Mutating a nanobody against a SnoaL-like domain protein

The target is a SnoaL-like domain protein from Roseobacteraceae: MSDAIIQFFAAWGMEDAEARATSIRDSVAPAFHYLDPRTPEPISSFDDLVAYVAMYTQFAPGASAEVRNLSETSGHFRATVAFCMADGQVQMGQYFIECDTDNRPLRLIGFAGLGDPA

The starting nanobody, numbered sequentially along its chain, is: QVQLVESGGGLVQAGGSLRLSCAASGRTESISIMAWFRRAPGKEREFVAAIFIKGGIAYYTDSVKGRFTISRDHAKNTVSLQMNSLRPEDTAVYYCAAVDLLSNGELKVLSWGQGTRVTVSA

Modelled complex:
């Protein structure tokens, strides 16, 4: 049920461009919307999403992403994701994810860090 | 063909700011992304920041996150890099690049600018 979410973030570490693009396409819903703190407008085309992930993988060689925790409430998910650099630095993020009826990410909204209380 | 013209380089003290510009002209219809790279003396060219032409999505290398901001003027086909809190390690020739997304998902640089020199003194 959560396999598509794990597949999506695993693609962020794939070196082979064609395999990465295929894995992204196979994981997200056709009408997806992707947002994170660096995306001033939602990404909603497959080509733009592939290019966005390719910027991470091609411009930061050896970088990857790993889902460290996943919680669900009625088809809505909170994913804790570690963005791992080749030099060992890790940047944490959390995503709110809504899935479609085929359990594919339809809306992905990322947040920087772990949401520490003030 | 795509022609790229950078401007805005110069000499600045550590902690200072500069704003670089890159104007694209020619056959620009295939450009998906505009990017900034830099080459420090004795080092290889490295990625700094990129922005999607249509959506304005930006991406940064870790060493410049929070200090540099890439932005675009869609009407003028111009991309800017605002560089704040500059450090001596930012000293480099900065290059603008026009980038296409290939059908296999690979990013390909279509054209490079001539480069603009940024020197940050201690």
């Amino acid at each position: 049920m959560s396999d598509a979410i794990i597949q999506f973030f695993a693609a962020w570490g794939m070196e082979d461009a064609e395999a990465r693009a295929t894995s992204i396409r196979d994981s997200v819903a056709p009408a997806f919307h992707y947002l994170d703190p660096r995306t001033p407008e939602p990404i909603s085309s497959f080509d733009d999403l592939v290019a966005y992930v390719a910027m991470y993988t091609q411009f930061a060689p050896g970088a990857s992403a790993e889902v460290r925790n996943l919680s669900e409430t009625s088809g809505h998910f909170r994913a804790t994701v570690a963005f791992c650099m080749a030099d060992g630095q890790v940047q944490m993020g959390q995503y709110f994810i809504e899935c479609d009826t085929d359990n594919r990410p339809l809306r992905l909204i990322g947040f920087a860090g772990l949401g520490d209380p003030a | 063909q795509v022609q790229l013209v950078e401007s805005g380089g110069g000499l600045v003290q550590a902690g200072g700011s500069l704003r670089l510009s890159c104007a694209a002209s020619g056959r620009t219809e295939s450009i998906s992304i505009m990017a900034w790279f830099r080459r420090a003396p004795g080092k290889e060219r490295e990625f700094v920041a990129a922005i999607f032409i249509k959506g304005g999505i930006a991406y940064y290398t870790d060493s410049v996150k929070g200090r540099f901001t890439i932005s675009r003027d869609h009407a003028k086909n111009t991309v800017s890099l605002q560089m704040n809190s500059l450090r001596p390690e930012d000293t480099a020739v900065y290059y603008c690049a026009a980038v296409d997304l290939l059908s296999n998902g690979e990013l390909k640089v279509l054209s490079w600018g001539q480069g603009t020199r940024v020197t940050v003194s201690a």

All structures and outcomes here are computed rather than measured, so real binding may differ.

Against the target, F52Y+Y59F makes for a binder predicted to be about as good as the start. In the binder's CDR2, position 52 keeps target D48 and A51 but loses target Y52, while position 59 extends its packing from target M55 to R38, Y56 and F59 as well. Gains and losses may cancel, and the start remains the running best.

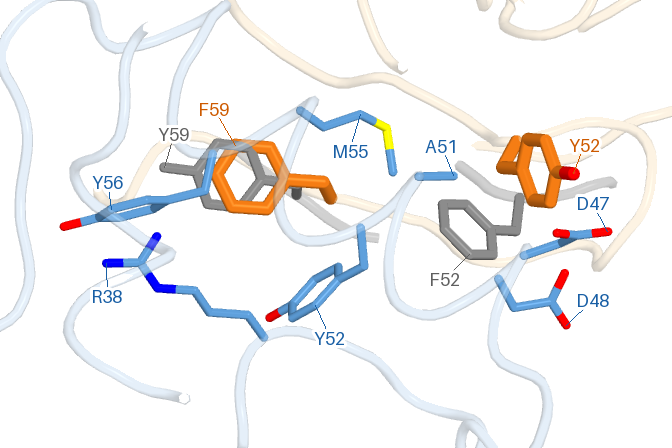
F52Y+Y59F near target R38, D48, Y52 and M55, with old side chains in gray, new ones in orange and target residues in blue. Each close-up shows one of several predicted models, with close polar atoms joined by dashes; the text counts only contacts that most of the models share.

Introduced into this binder, N104L+G105H is a large setback for predicted binding. In CDR3, N104 makes a backbone-to-backbone hydrogen bond with target E18, and G105 grazes the target's helices around A21 and V50. The mutant cannot be placed reliably on the target, so no new contacts explain the loss, and neither mutation can be singled out.

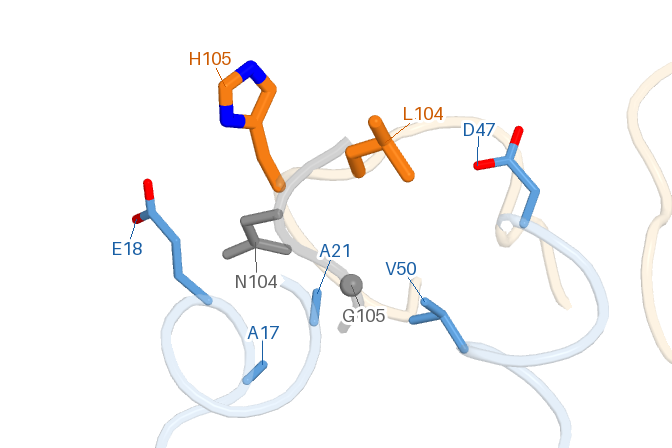
N104L+G105H laid onto the earlier design's pose, beside target E18, A21 and V50.

The expected effect of G56S+I57T on affinity is beneficial. Neither residue at CDR2 position 56 holds a steady contact, and T57, like the isoleucine, only brushes the target loop around E41 and I43. Elsewhere, framework Y60 gains a backbone-to-backbone hydrogen bond with target R38, while binder L107 loses target F59. The benefit may be indirect, with the neighboring backbone settling against the loop. Both mutations are carried forward.

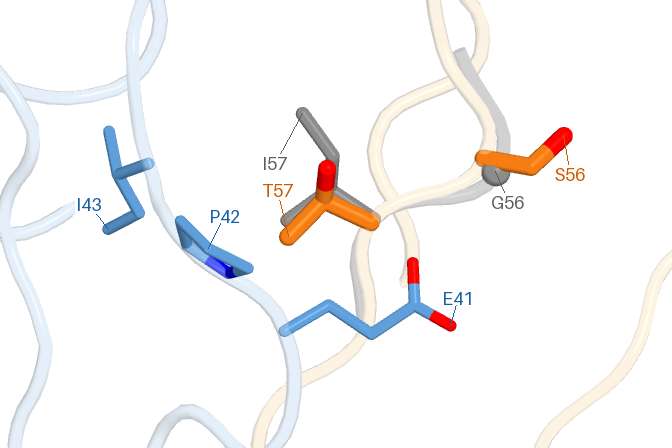
G56S+I57T beside target E41, P42 and I43, with the old binder laid onto the new pose.

The binder is changed by K54N+L101K, and predicted binding declines. CDR2 position 54 stays at the fringe of target D48. In CDR3, K101 keeps the leucine's packing on target D47 and A51 and adds a salt bridge to D47, but framework F47 loses target M55. An exposed salt bridge often gains little over contact with water, which may be why this one does not rescue the mutant.

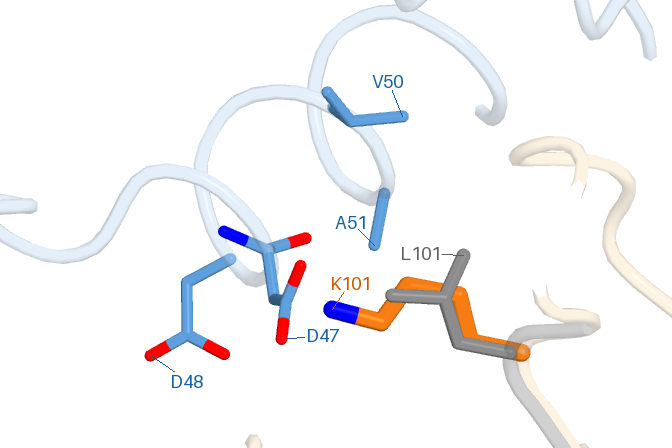
L101K beside target D47, D48, V50 and A51.

G55S makes for a far better binder in the prediction. The CDR2 glycine has no lasting contact, whereas serine forms a hydrogen bond to D48 on a target helix. A small hydroxyl is a good partner for a carboxylate, and this bond probably outweighs the packing that binder F52 loses on target A51. As the only mutation, G55S earns the credit and joins the running best.

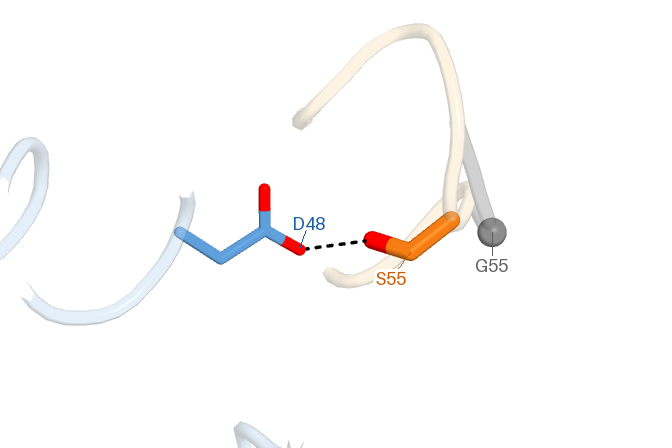
G55S beside target D48.

Introduced next, S56H+A58I is a neutral change for modelled binding. In CDR2, position 56 still finds no steady partner, and I58 only skims target R38, T39 and P40, as alanine does. Binder T57 gains a hydrogen bond to target D48, while binder F52 loses target Y52. The larger side chains seem to add little useful surface, and neither is kept.

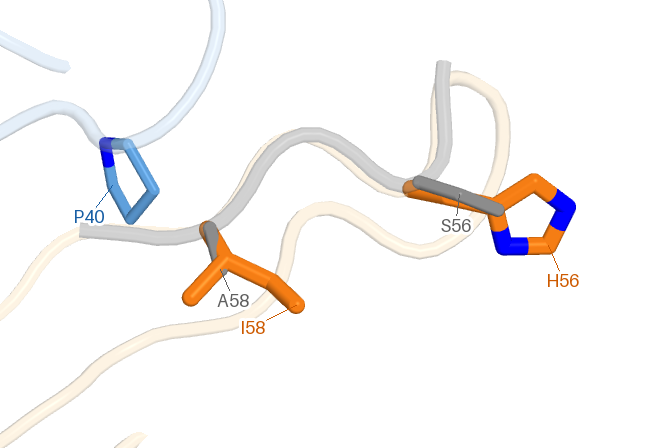
S56H+A58I near target P40.

The computed effect of T57Y+G105Y on affinity is detrimental. Both tyrosines turn glancing contacts into packing: Y57 lies along target T39, E41, P42 and I43 and hydrogen-bonds to the E41 backbone, while Y105 meets target A21, F46 and V50 and hydrogen-bonds to R25. However, binder Y59 loses target M55, and framework D62 loses its packing and salt bridge with target R38. The new contacts may cost more valuable ones.

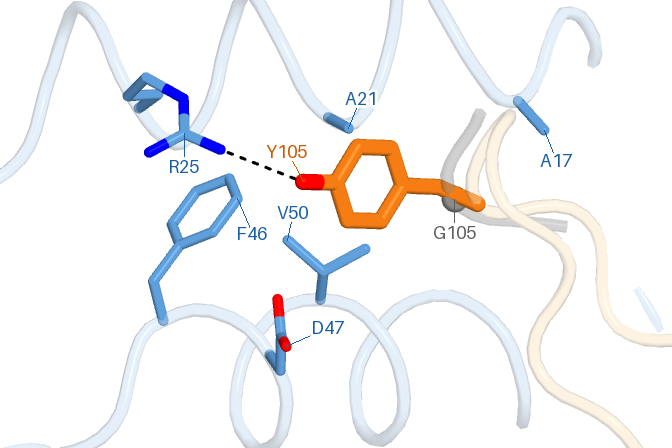
G105Y among target A21, R25, F46 and V50.

With the change N104K+L107W, the predicted outcome is a steep decline in binding. In the running best, N104 bonds to the backbone of target E18, and L107 of CDR3 nestles against target A51, A54, M55 and Q58, with a backbone hydrogen bond to Q58. The mutant has no dependable binding geometry. Tryptophan may fit the leucine's site poorly, though its effect is not isolated.

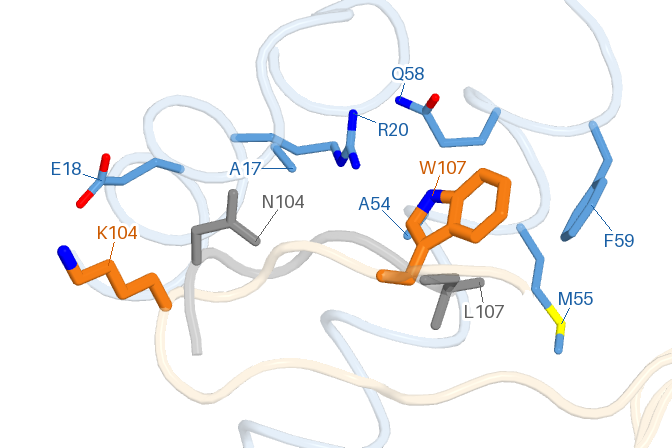
N104K+L107W with target E18, A54, M55 and Q58.

Against the target, S55R+L107H is expected to make a far worse binder. It replaces both the serine that bonds to target D48 and the leucine that rests on the helix around target A54 and M55. Where the mutant sits is uncertain. Polar histidine may be a poor substitute on that largely nonpolar patch, and the long arginine could also contribute.

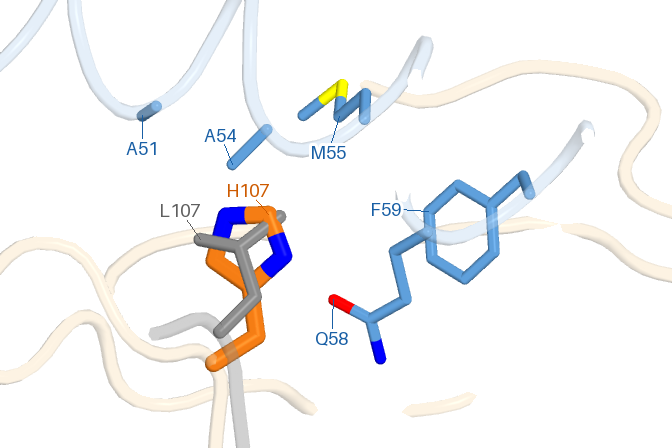
L107H beside target A51, A54, M55 and Q58.

In the running best, A58Y+G105Y is a neutral change for predicted binding. Where alanine and glycine make only light contact, Y58 leans on target P40 and E41, and Y105 again meets target A21, F46 and V50 and bonds to R25. There appears to be room for both rings, but the contacts do not explain why filling it brings no gain. Neither is kept.

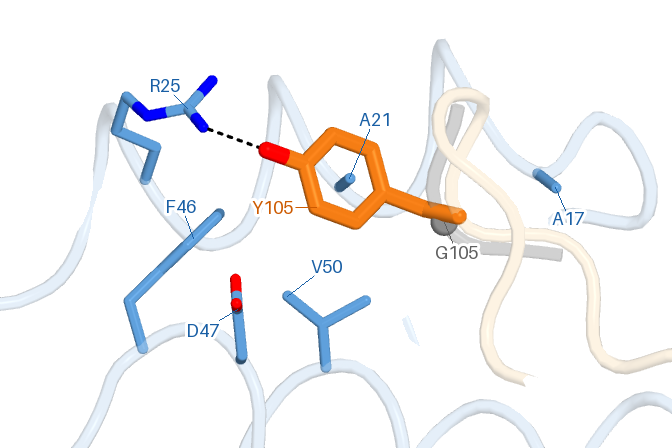
G105Y, here from the pair with A58Y, near target A21, R25, F46 and V50.

The effect of F52L+S55T on modelled affinity is strongly detrimental. Binder F52 spans target I43, D48 and Y52, whereas leucine reaches only D48. T55 preserves the serine's hydrogen bond to target D48, and binder L107 trades target A51 for F59. Losing the broad aromatic surface is a plausible cause, although threonine's extra methyl group may also matter.

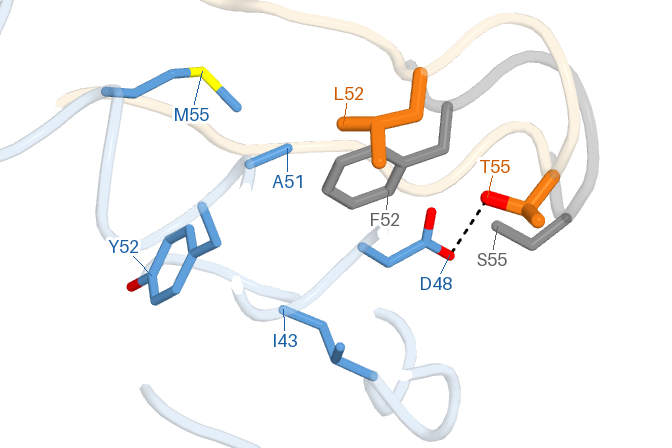
F52L+S55T with target I43, D48, A51 and Y52.

The binder receives F52I+Y59D, and computed binding falls sharply. I52 touches target A51, Y52 and M55, giving up I43 and D48. D59 forms a salt bridge with target R38 but loses the tyrosine's packing on target T39 and M55. Binder Y60 also loses its backbone bond to target R38 and its contact with P40. A charge pair seems a poor exchange for two aromatic rings.

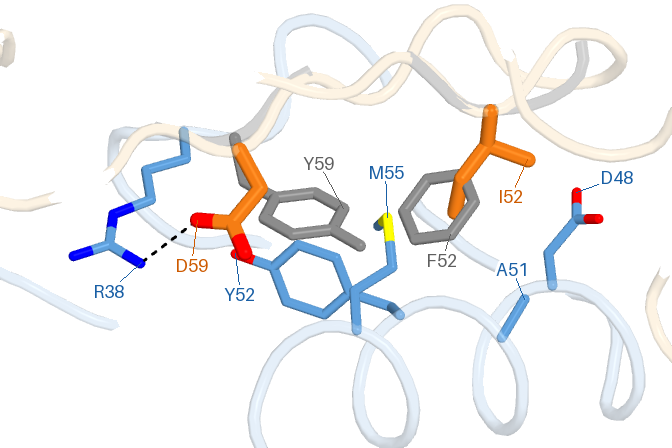
F52I+Y59D near target R38, D48, Y52 and M55, with the old binder laid onto the new pose.

I33F+L107M makes for a much worse binder, according to the prediction. I33 in CDR1 only grazes target A51, while L107 packs against that same helix. No trustworthy complex emerges for the mutant. Phenylalanine might crowd the interface, or flexible methionine might fail to reproduce leucine's branched shape, but the pair cannot distinguish these possibilities.

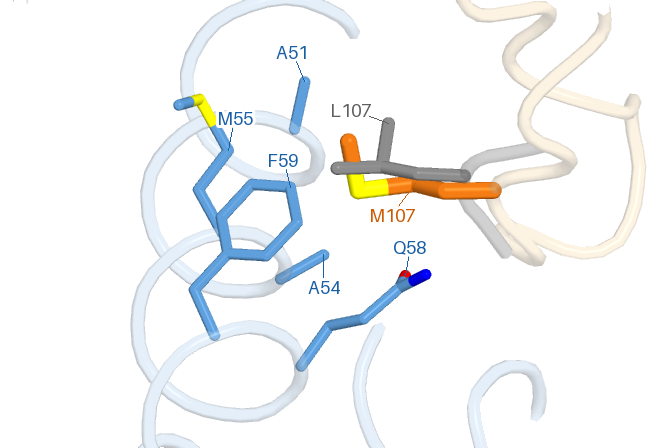
L107M beside target A51, A54, M55 and Q58.

Introduced together, Y59S+N104P is a major setback for expected binding, and the mutant's position on the target is unresolved. Serine lacks the ring that Y59 lays on target T39, Y52 and M55. Proline restricts the backbone and has no amide hydrogen, so it could disrupt the bond between N104 and target E18. Either change might account for the loss.

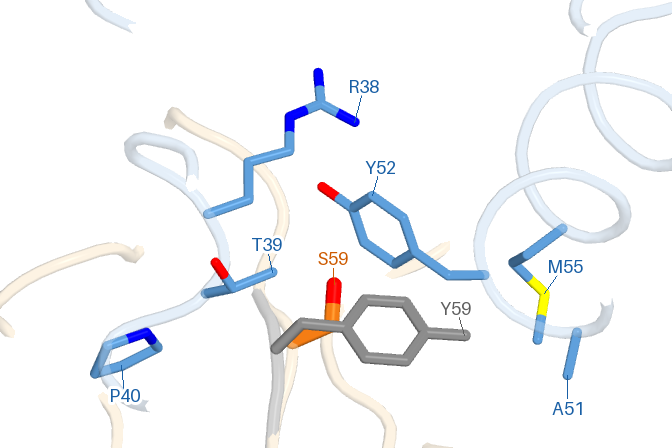
Y59S laid onto the earlier design's pose, near target T39, Y52 and M55.

The predicted effect of S32F+V99I on affinity is beneficial. Neither original residue contacts the target consistently. Now F32 in CDR1 covers target D47, D48 and A51, and I99 in CDR3 just reaches target M55, although binder D62 loses its salt bridge to target R38. The ring's packing on the helix is the likelier source of the gain, but neither mutation is tested alone. Both enter the running best.

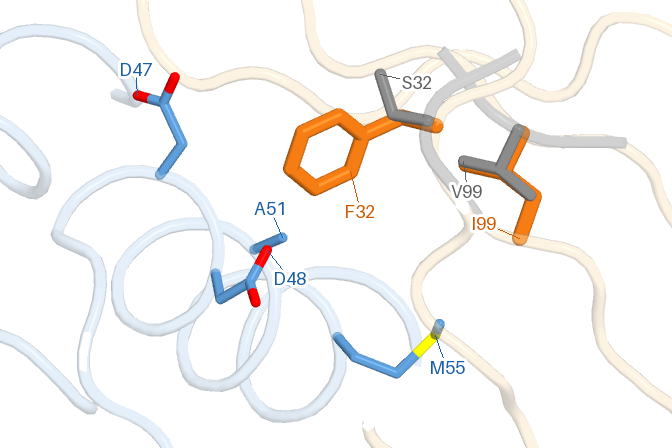
S32F+V99I with target D47, D48, A51 and M55.

The change S55K+N104K brings a decline in modelled binding. K55 replaces the serine's hydrogen bond with a salt bridge to target D48. K104 retains the backbone bond to target E18 and adds packing and a salt bridge there. Meanwhile, binder F32, F52 and L107 lose packing on target D48, Y52 and Q58, respectively. The long lysines may disturb a close fit despite their complementary charge.

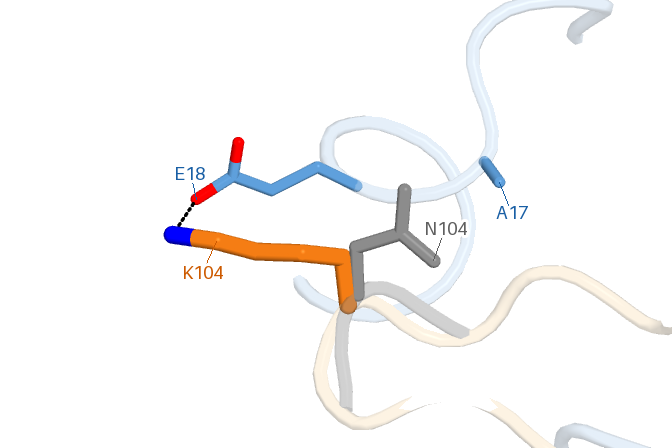
N104K beside target A17 and E18.

Against the target, F32Y+S56E leaves predicted binding essentially unchanged. Y32 keeps the ring's packing on target D47 and A51 and swaps packing on D48 for hydrogen bonding to its side chain and backbone. E56, like the serine, has no steady partner, and binder D62 regains its salt bridge to target R38. Either ring seems acceptable at position 32, and the running best stands.

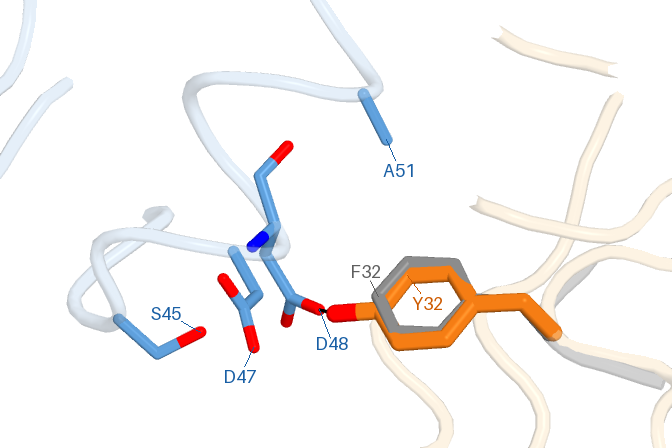
F32Y beside target S45, D47, D48 and A51.

Introduced into this binder, S55N+Y59H is a large setback for computed binding. N55 still hydrogen-bonds to target D48, and H59 still lies against target T39, Y52 and M55, so the contacts do not explain the drop. The smaller, more polar histidine may suit that patch less well, or asparagine may bond with poorer geometry than serine.

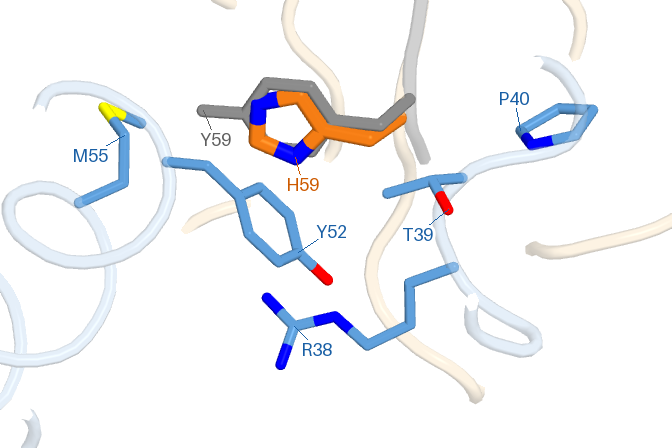
Y59H among target R38, T39, Y52 and M55.

Little or no effect on affinity is expected from Y59F. Phenylalanine keeps the tyrosine's contacts with target T39, Y52 and M55, and binder D62 recovers its salt bridge to target R38. This single mutation suggests that the hydroxyl is dispensable as long as the ring remains. It is not carried forward.

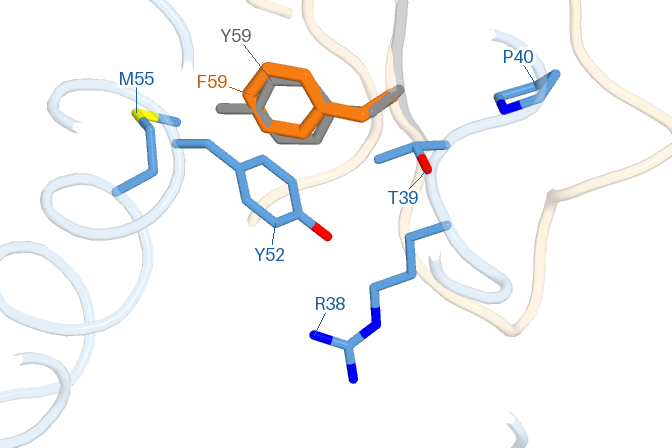
Y59F among target R38, T39, Y52 and M55.

The best design overall carries S32F+G55S+G56S+I57T+V99I and is predicted to bind far better than the start, with a confidently modelled interface. Its sequence is: QVQLVESGGGLVQAGGSLRLSCAASGRTESIFIMAWFRRAPGKEREFVAAIFIKSSTAYYTDSVKGRFTISRDHAKNTVSLQMNSLRPEDTAVYYCAAIDLLSNGELKVLSWGQGTRVTVSA

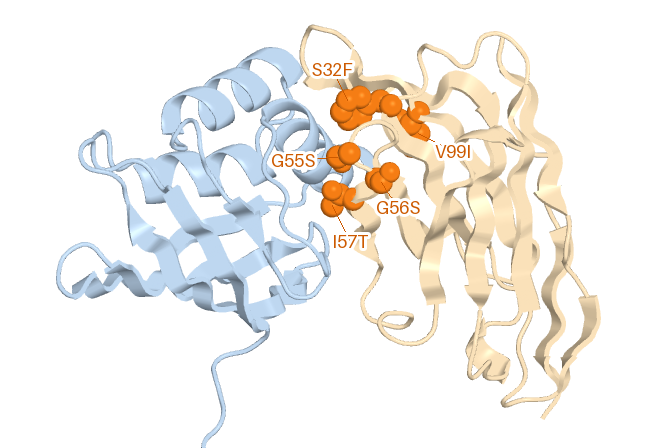
The final complex, with the target in pale blue, the binder in pale orange and the side chains of S32F+G55S+G56S+I57T+V99I as orange spheres.

The predictions favor a binder that covers the target's helical surface from D47 to F59 with aromatic and aliphatic side chains. On the binder, that means phenylalanine or tyrosine at 32, 52 and 59 and leucine at 101 and 107, supported by I33 and framework F37. The clearest single preference is serine at binder position 55, hydrogen-bonded to target D48. Backbone bonds from binder Y60 to target R38 and from binder N104 to target E18 appear to secure the flanks. Binder S56, T57 and I99 belong to favored pairs, though their separate contributions are unknown, and positions 56 and 58 seem tolerant of varied side chains.

The predictions disfavor mutants that replace binder L107, swap S55 for something larger, or put aliphatic residues at 52 or smaller polar ones at 59, although all of this evidence comes from paired mutations. Mutants that introduce charged residues to form salt bridges, or a tyrosine at binder position 105, show no predicted gain. New contacts are best sought from unused positions beside target D47, D48 and A51, while preserving the packing already in place.